Antibody variants against a t-SNARE coiled-coil homology protein

A tyrosine stands out from the helical face of our target, with glutamates, amides and small side chains around it. The target is a t-SNARE coiled-coil homology domain-containing protein from Euteleostomi, possibly just one domain of it.

Here is its sequence: MAELQMLLEEEIPAGKRALVESYQNLSRVAEYCENNYVQAQDKKKALEETKAYTTQSLASVAYQINALANNVLQLLDIQASQLRRMESSINHISQEKYFRLVWEALHFL

And here is the antibody Fv we start from: VH: QITLKESGPTLVKPTQTLTLTCTFSGFSLSFANVLVSWIRQPPGKALEWLALIDYNDDKDNNPSLKSRLTVTKDTSKNQVVLTMTNMDPVDTATYYCARWRYSGSNVYWGQGTLVTVSS VL: DIQMTQSPSSLSTSVGDRVTITCRASQGIIFNLAWYQQKPGKAPKLLIYEADRLESGVASRFSGSGSGTDFTFTISSLQPEDVATYFCQQYQQLPLTFGQGTKLEIK

The two are predicted to dock like this:
């Protein structure tokens, strides 16, 4: 329950913000690399730096997508556990109440 | 509400091993994009990064301190532990743990614990 | 290792003045630089991350700029509560390294 709240209220929103910032950073890296090349005395070194920074920037975006996905999967795992507990409880409850319990579990979020 | 608190001895003799524990709440090291670092600050001097550990149990230590440092975590206890061997008076500092994200944002520090190394 | 050099080491100015502190990295860090405020006996507080992004809950009089090796931290109008030591930190590569700090005082 506390972990579900932390994921919903803090971790997933922070992951979304981090992904947006990583996307925005692609433009910042492009601008930096362009200026660095134009001003460089050693153009070959500047191009190697551009290759490295471009790779790093794309890796950052990929990392943030993966991190957000992992936290969403943890949320879904918690939801699945809650549904399994409700399913066990339904074995002791009439079938007329089954849909209501499933409905409440799915809308807990 | 994220909190971190350092605990351990405040006085250590030269050559002894220091063990500090960071106890935290409001986050879990099972969450992606979460890591904890240890940092120290000698009186009146700059901060020095010591070690980090992330949710995947990936770790790194400051090479200037070589193998003196070990960092471990216990996710079930919400704890990160720093062990530092062969303490010396120059290691006298305030020791902090901090939770942060890879972007450098969303940083929370403990209040720090002063560790004095003397005979 | 990336060495961070701040300038000036101390600064004394008046309430309402613009304050400028600089930080230079020994090699390029793009924009992976943070600015911290630290008051005596307290843990550091993050103000700016990624060179120019304001941390949530931080007053808008604080700002940062720069990229590559040269970075600037600015307080647009100094307030009495801003008396502290300010330092930069790079996180482009390990080991993480900090500037030596700039002590800010009010005349």
């Amino acid at each position: 329950m506390a972990e579900l709240q932390m994921l919903l209220e803090e971790e997933i929103p922070a992951g979304k913000r981090a992904l947006v910032e990583s996307y925005q950073n692609l433009s910042r890296v492009a601008e930096y690399c362009e200026n660095n090349y134009v001003q460089a005395q050693d153009k070959k070194k500047a191009l190697e730096e551009t290759k490295a920074y471009t790779t790093q920037s794309l890796a950052s975006v990929a990392y943030q997508i993966n991190a957000l996905a992992n936290n969403v999967l943890q949320l879904l795992d918690i939801q699945a556990s809650q549904l399994r507990r409700m399913e066990s409880s339904i074995n002791h409850i009439s079938q007329e109440k089954y849909f209501r319990l499933v409905w409440e579990a799915l809308h807990f979020l | 509400q994220i909190t971190l608190k350092e605990s351990g001895p405040t006085l250590v003799k030269p050559t002894q091993t220091l063990t500090l524990t960071c106890t935290f709440s409001g986050f879990s090291l099972s969450f992606a994009n979460v890591l904890v670092s240890w940092i120290r600050q000698p009186p009146g001097k700059a901060l020095e990064w010591l070690a980090l550990i992330d949710y995947n149990d990936d770790k790194d230590n400051n090479p200037s301190l070589k193998s003196r440092l070990t960092v471990t975590k216990d996710t079930s206890k919400n704890q990160v532990v720093l062990t530092m061997t062969n303490m010396d008076p120059v290691d006298t500092a305030t020791y902090y743990c901090a939770r942060w994200r890879y972007s450098g944002s969303n940083v929370y520090w403990g209040q720090g614990t002063l560790v004095t190394v003397s005979s | 290792d990336i060495q961070m050099t701040q300038s000036p080491s101390s600064l004394s100015t008046s309430v309402g003045d613009r304050v400028t502190i600089t930080c230079r990295a020994s090699q390029g860090i793009i924009f992976n630089l943070a600015w911290y405020q630290q008051k005596p006996g307290k843990a550091p507080k993050l103000l700016i991350y990624e060179a120019d992004r304001l941390e949530s809950g931080v007053a808008s009089r604080f700002s940062g700029s720069g990229s590559g090796t040269d970075f600037t931290f600015t307080i647009s109008s100094l307030q009495p509560e801003d008396v502290a030591t300010y330092f930069c930190q790079q996180y482009q590569q390990l080991p993480l390294t900090f500037g030596q700090g700039t002590k800010l005082e009010i005349k």

Every structure and effect we will discuss comes from computation, and none from experiment. Numbering runs sequentially along each chain. Antibody residues carry VH or VL, and unlabelled residues, like that tyrosine, Tyr63, belong to the target. Each mutant is built on, and compared with, the best design so far, which we call the baseline.

Mutant 1. We begin with VL I30E+R53H+Q92T. VL Ile30 rests against Tyr32 and Tyr53, VL Arg53 hydrogen-bonds to Gln24, Asn25 and the Glu21 backbone, and VL Gln92 bonds to Gln56. The mutant is predicted to bind far more weakly. It has no reliable placement on the target, but burying a charge between aromatic rings and shortening the arginine could both be costly.

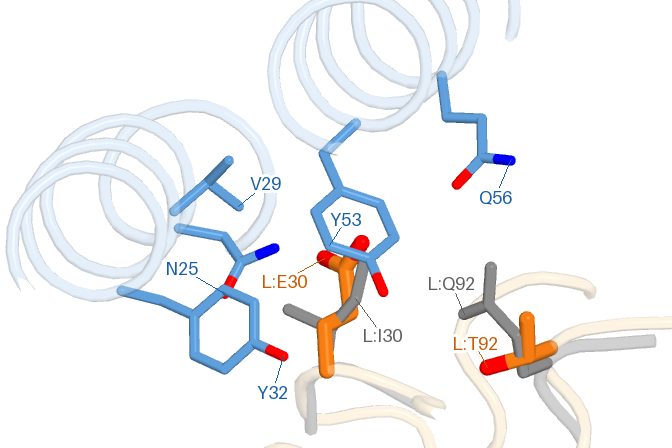
VL I30E+Q92T near Tyr32, Tyr53 and Gln56, with old side chains gray, new ones orange and target residues blue. The close-ups each come from a single predicted structure, whose polar contacts are dashed; the description keeps to bonds found in a majority of the models.

Mutant 2. Next comes VH S30Q+F31Y. VH Ser30 makes a backbone hydrogen bond with Gln74, while VH Phe31 nestles among Glu3, Met6, Leu7 and Glu11. Predicted affinity falls sharply, and the geometry is too uncertain to read. Perhaps the partly greasy patch around the ring has no room for a hydroxyl, though the glutamine may share the blame.

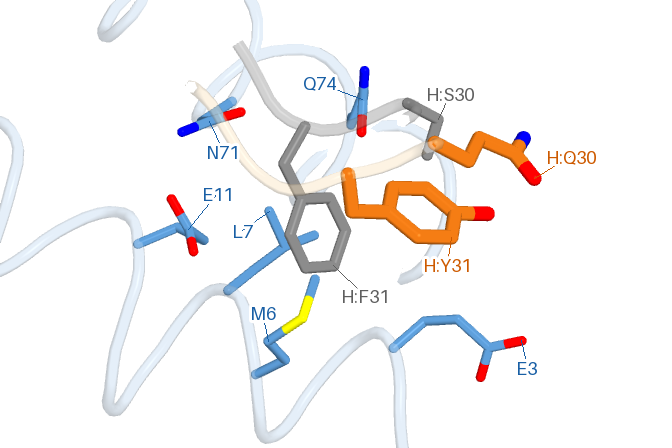
VH S30Q+F31Y with Glu3, Met6, Leu7, Glu11 and Gln74.

Mutant 3. VH F31N+Y102W changes that same phenylalanine along with VH Tyr102, which leans on Tyr63 from CDR-H3. This pair is predicted to bind much worse. We have no dependable structure, but a small polar asparagine would plausibly leave Met6 and Leu7 uncovered.

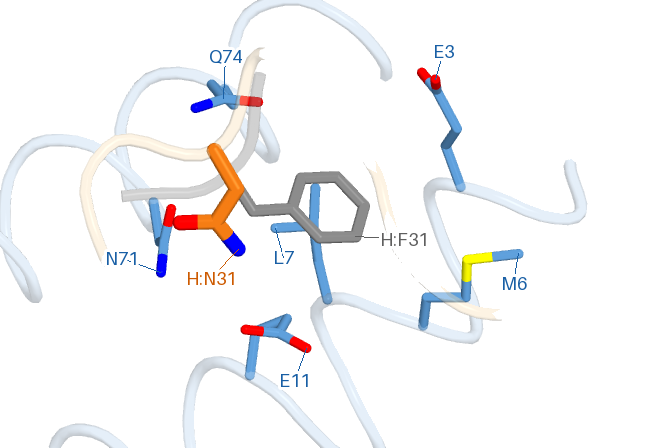
VH F31N, overlaid on the baseline pose, beside Met6, Leu7 and Glu11.

Mutant 4. Now take VH N33S + VL F31Q. VH Asn33 touches Tyr63 and hydrogen-bonds to Gln64, and VL Phe31 lies across Asn25, Arg28 and Val29. The combination is predicted to be strongly deleterious. New contacts cannot be assigned, though a flexible glutamine seems a poor substitute for a flat ring against a helix.

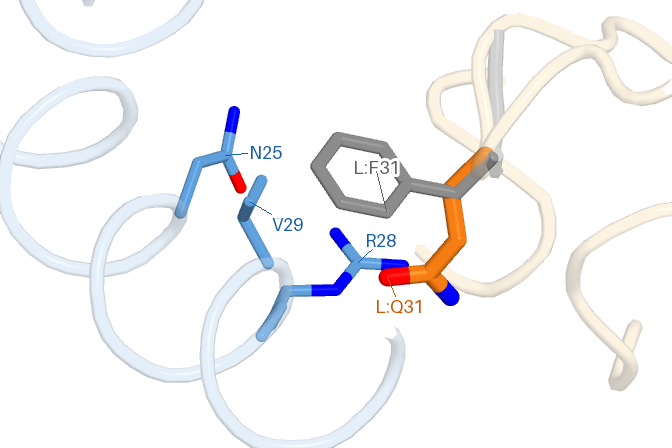
VL F31Q, overlaid on the baseline pose, with Asn25, Arg28 and Val29.

Mutant 5. In VL G28L+D52K, the old glycine only grazes Tyr53, whereas the aspartate, in CDR-L2, forms a salt bridge with Arg28. Predicted affinity falls. No clear arrangement emerges, and the simplest inference is that lysine turns an attraction to Arg28 into a repulsion.

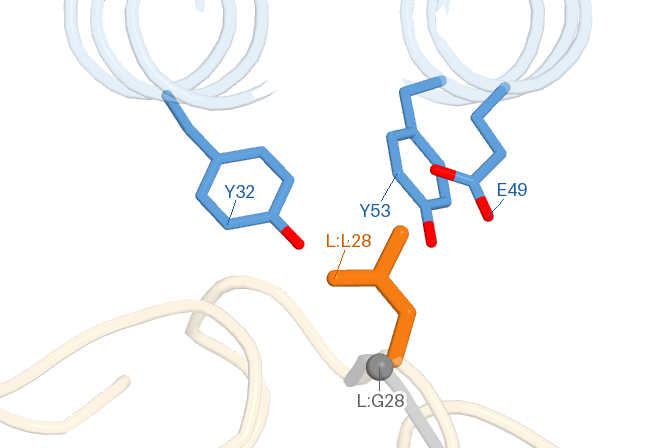
VL G28L, overlaid on the baseline pose, near Tyr32, Glu49 and Tyr53.

Mutant 6. VH G26M + VL R53Y replaces a glycine that brushes Met6 and the arginine that reaches Glu21, Gln24 and Asn25. The result is predicted to bind more weakly. Its contacts are unresolved, but tyrosine probably cannot reproduce arginine's spread of hydrogen bonds or its positive charge near Glu21.

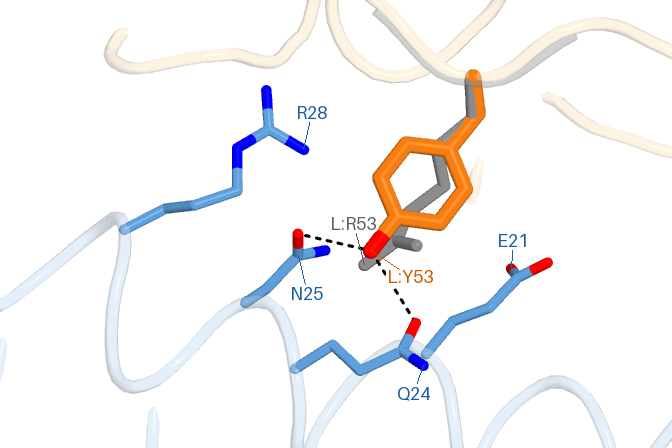
VL R53Y with Glu21, Gln24, Asn25 and Arg28.

Mutant 7. With VH F31H + VL R53L, we alter both the ring on Met6 and Leu7 and the arginine beside Glu21. Predicted affinity drops steeply, leaving no trustworthy model of the complex. The chemistry looks mismatched at both sites, with a polar ring facing hydrophobic residues and a hydrocarbon facing polar ones.

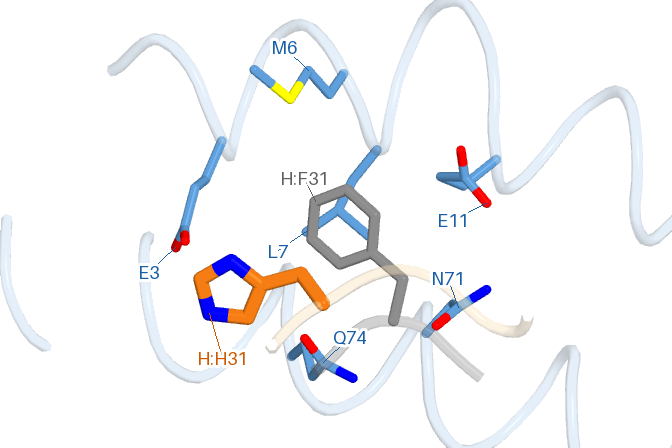
VH F31H, overlaid on the baseline pose, among Glu3, Met6, Leu7 and Glu11.

Mutant 8. Consider VH F27M + VL G28W+I30Y. VH Phe27 skims Met6 and Glu11, VL Gly28 skims Tyr53, and VL Ile30 sits against Tyr32 and Tyr53. This mutant is predicted to bind far worse. Without a credible pose, we can only suspect that the bulky new rings crowd the target's tyrosines.

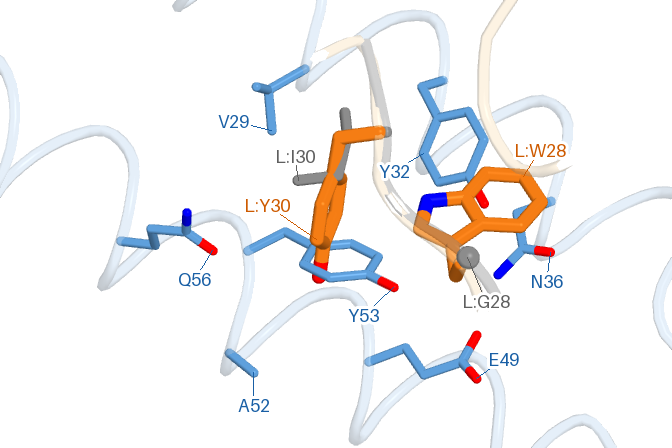
VL G28W+I30Y, overlaid on the baseline pose, near Tyr32, Glu49 and Tyr53.

Mutant 9. VH F31S + VL R53N puts small polar residues in place of the ring covering Met6 and Leu7 and the arginine bonded to Gln24 and Asn25. Binding is predicted to be much weaker. The placement is again uncertain, and both replacements may simply be too short for these contacts.

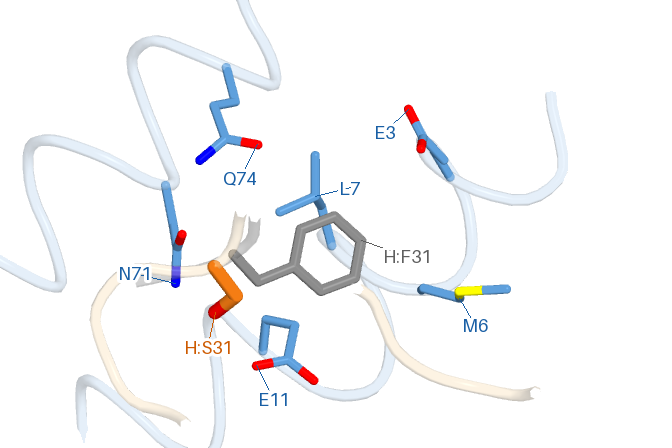
VH F31S, overlaid on the baseline pose, facing Met6, Leu7 and Glu11.

Mutant 10. VH S30T+A32M lies within CDR-H1. The serine has its backbone bond with Gln74, and the alanine touches Ala67 and makes a backbone bond with Asn71. The mutant is predicted to bind more tightly and becomes the baseline. VH Thr30 keeps the Gln74 bond and adds one to Glu3, while VH Met32 stretches over Tyr63, Asn66, Ala67 and Asn70, with a backbone bond to Tyr63. The antibody shifts, and VL Arg53 loses its bond to the Glu21 backbone. Methionine probably covers surface that alanine cannot reach, though either swap could supply the gain.

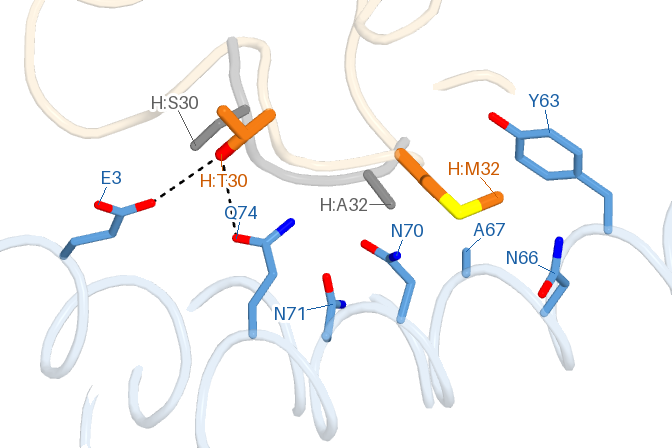
VH S30T+A32M with Glu3, Tyr63, Ala67, Asn70 and Gln74.

Mutant 11. We turn to VH N33G+Y102E + VL Q92F. VH Asn33 bonds to Gln64, VH Tyr102 lies against Tyr63, and VL Gln92 bonds to Gln56. Predicted affinity rises, and all three swaps are carried forward. VH Glu102 still meets Tyr63 and now hydrogen-bonds to Ser60, while VH Gly33 makes only glancing contact. VL Phe92 covers Tyr53 and Gln56, with a backbone bond to the latter. Nearby, VH Met32 trades Tyr63 for a backbone bond with Asn71, and VH Tyr55 settles onto Tyr63. The added aromatic packing and the Ser60 bond may together outweigh the lost Gln64 bond.

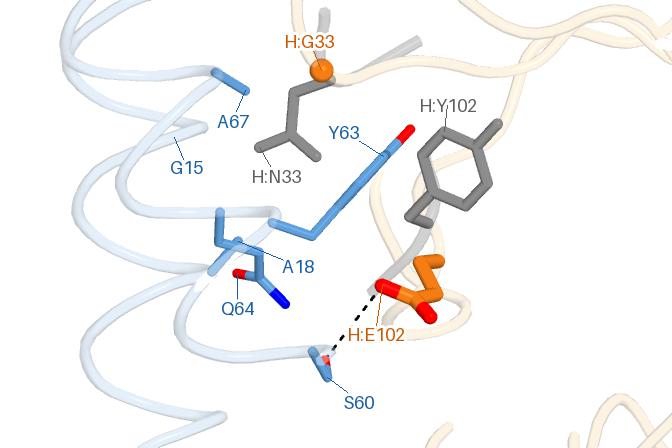
VH N33G+Y102E with Ser60, Tyr63, Gln64 and Ala67.

Mutant 12. VH Y55F + VL E50D is a conservative pair. VH Tyr55, in CDR-H2, contacts Tyr63 and Ala67, and VL Glu50 has a hydrogen bond to Asn25 and a backbone bond with Arg28. The pair is predicted to be beneficial and joins the baseline. Both new residues keep those contacts, and VL Arg53 regains its bond to the Glu21 backbone. The shorter acid may let CDR-L2 sit more comfortably, but the contacts explain little beyond that.

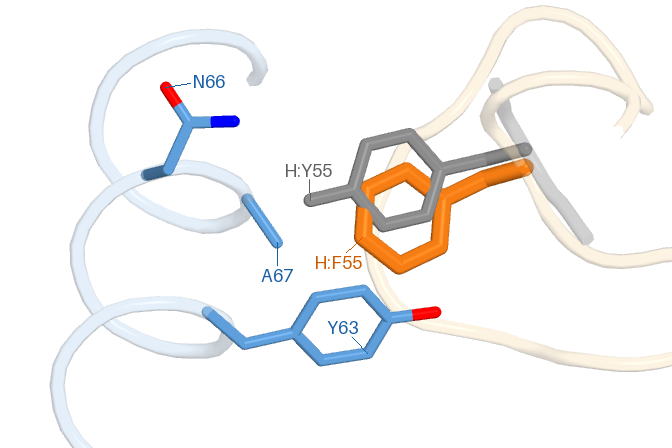
VH Y55F beside Tyr63, Asn66 and Ala67.

Mutant 13. VH R101H + VL R53T exchanges an arginine in each chain. VH Arg101 forms a salt bridge with Glu11 and touches Ala14, while VL Arg53 engages Glu21 and Asn25. This design is predicted to bind far more weakly. Both replacements hardly reach the target, the antibody moves toward His107 and Phe108, and CDR-H2 lets go of Tyr63. The long, positive side chains likely help hold the Fv in register.

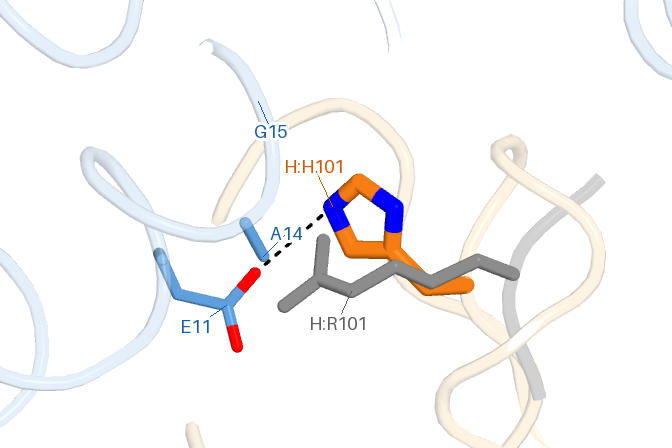
VH R101H near Glu11, Ala14 and Gly15, with the baseline overlaid on the new pose.

Mutant 14. In VH R101N + VL F92H, we swap the arginine paired with Glu11 and the CDR-L3 ring on Tyr53. Predicted affinity falls a long way. VH Asn101 finds no lasting partner, and VL His92 keeps Tyr53 but loses the backbone bond with Gln56. The bonds from VH Asp54 to Tyr63 and VH Glu102 to Ser60 also disappear. The missing salt bridge, shared with the previous mutant, is a likely contributor.

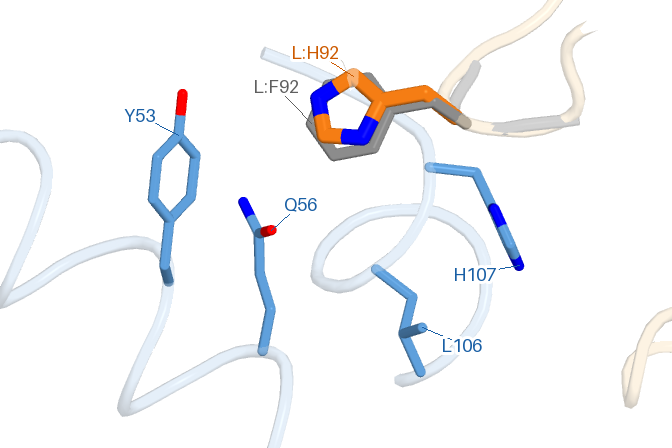
VL F92H near Tyr53 and Gln56, with the baseline overlaid on the new pose.

Mutant 15. Here we have VH Y108F + VL F31Y+F92D. VH Tyr108 has no stable target contact, VL Phe31 spans Asn25, Arg28 and Val29, and VL Phe92 meets Tyr53 and Gln56. The set is predicted to be strongly deleterious. VL Tyr31 preserves its packing and VH Phe108 just brushes Glu10, but VL Asp92 leaves Tyr53 and scarcely reaches Gln56. Losing that ring seems the clearest cause, although the bond from VH Asp54 to Tyr63 goes too.

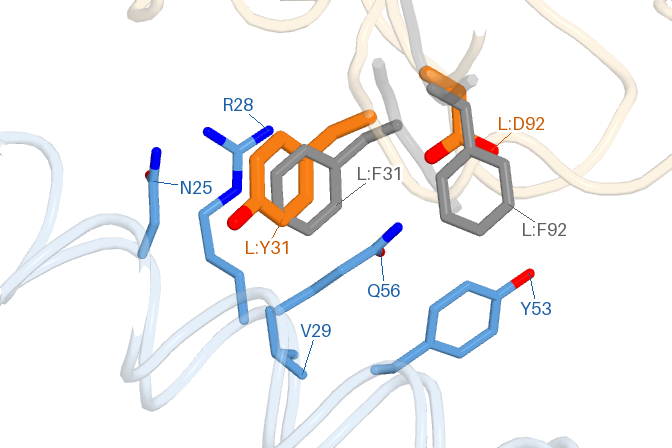
VL F31Y+F92D with Asn25, Arg28, Val29, Tyr53 and Gln56.

Mutant 16. VH F55Y+S105E returns a hydroxyl to the ring on Tyr63 and Ala67 and replaces a serine at the edge of Glu21. The mutant is predicted to bind worse. VH Glu105 puts its negative charge near Glu21, as VL Asp50 now does, which suggests repulsion. VH Tyr55 loses steady contact, but tyrosine packs here in mutant 11, so the hydroxyl alone is an incomplete explanation.

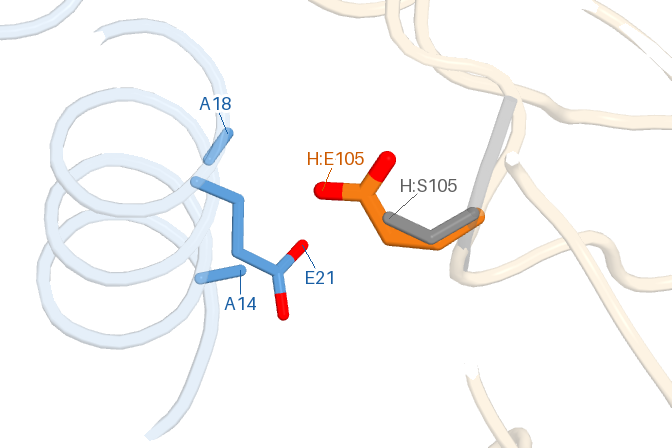
VH S105E with Ala14, Ala18 and Glu21.

Mutant 17. VH G33A+S103K+S105G changes residues in light contact: the glycine with Ala67, VH Ser103 with Ala18, Ser22 and Gln64, and VH Ser105 with Glu21. Predicted affinity falls markedly. VH Lys103 lies along Ala18 and Glu21 and bonds to the Leu109 backbone. The antibody shifts, picking up the target's Arg100, Trp103 and His107 while CDR-H2 loses Tyr63 and Ala67. Larger side chains may not fit here without displacing the Fv.

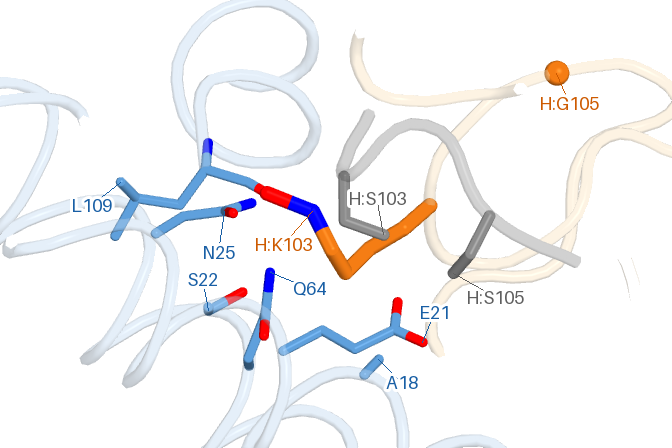
VH S103K+S105G with Ala18, Glu21, Ser22 and Leu109.

The best design overall is therefore mutant 12, carrying VH S30T+A32M+N33G+Y55F+Y102E and VL E50D+Q92F. It is predicted to bind far more tightly than the starting design, with moderate confidence in the modelled interface.

Its sequence is: VH: QITLKESGPTLVKPTQTLTLTCTFSGFSLTFMGVLVSWIRQPPGKALEWLALIDFNDDKDNNPSLKSRLTVTKDTSKNQVVLTMTNMDPVDTATYYCARWRESGSNVYWGQGTLVTVSS VL: DIQMTQSPSSLSTSVGDRVTITCRASQGIIFNLAWYQQKPGKAPKLLIYDADRLESGVASRFSGSGSGTDFTFTISSLQPEDVATYFCQQYFQLPLTFGQGTKLEIK

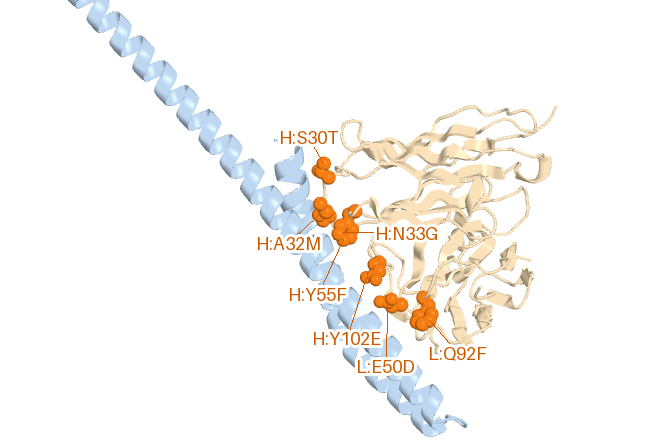
The whole final complex, with the target pale blue, the antibody pale orange and side chains that differ from the start as orange spheres.

So what does this target want? Because the swaps come in groups, each preference is an inference. The predictions favor hydrophobic cover along the helices: VH Phe31 on Met6 and Leu7, VH Met32 and VH Phe55 over the stretch from Tyr63 to Asn70, VL Phe31 by Val29, and VL Ile30 and VL Phe92 around Tyr53. They also favor matched polar partners, with VH Arg99 and VH Arg101 at Glu11, VL Arg53 at Glu21 and Asn25, and VL Asp52 at Arg28. Hydrogen bonds from VH Thr30 to Gln74, VH Asp54 to Tyr63, VH Glu102 to Ser60 and VL Asp50 to Asn25 support that core.

The predictions disfavor more polar replacements for VH Phe31 or VL Phe92, charge or bulk at VL Ile30, loss of VH Arg101 or VL Arg53, and new like charges beside Glu21 or Arg28. They lean toward keeping VH positions 33 and 103 small, and against trading the hold on Tyr63 for contacts with the target's C-terminal tail.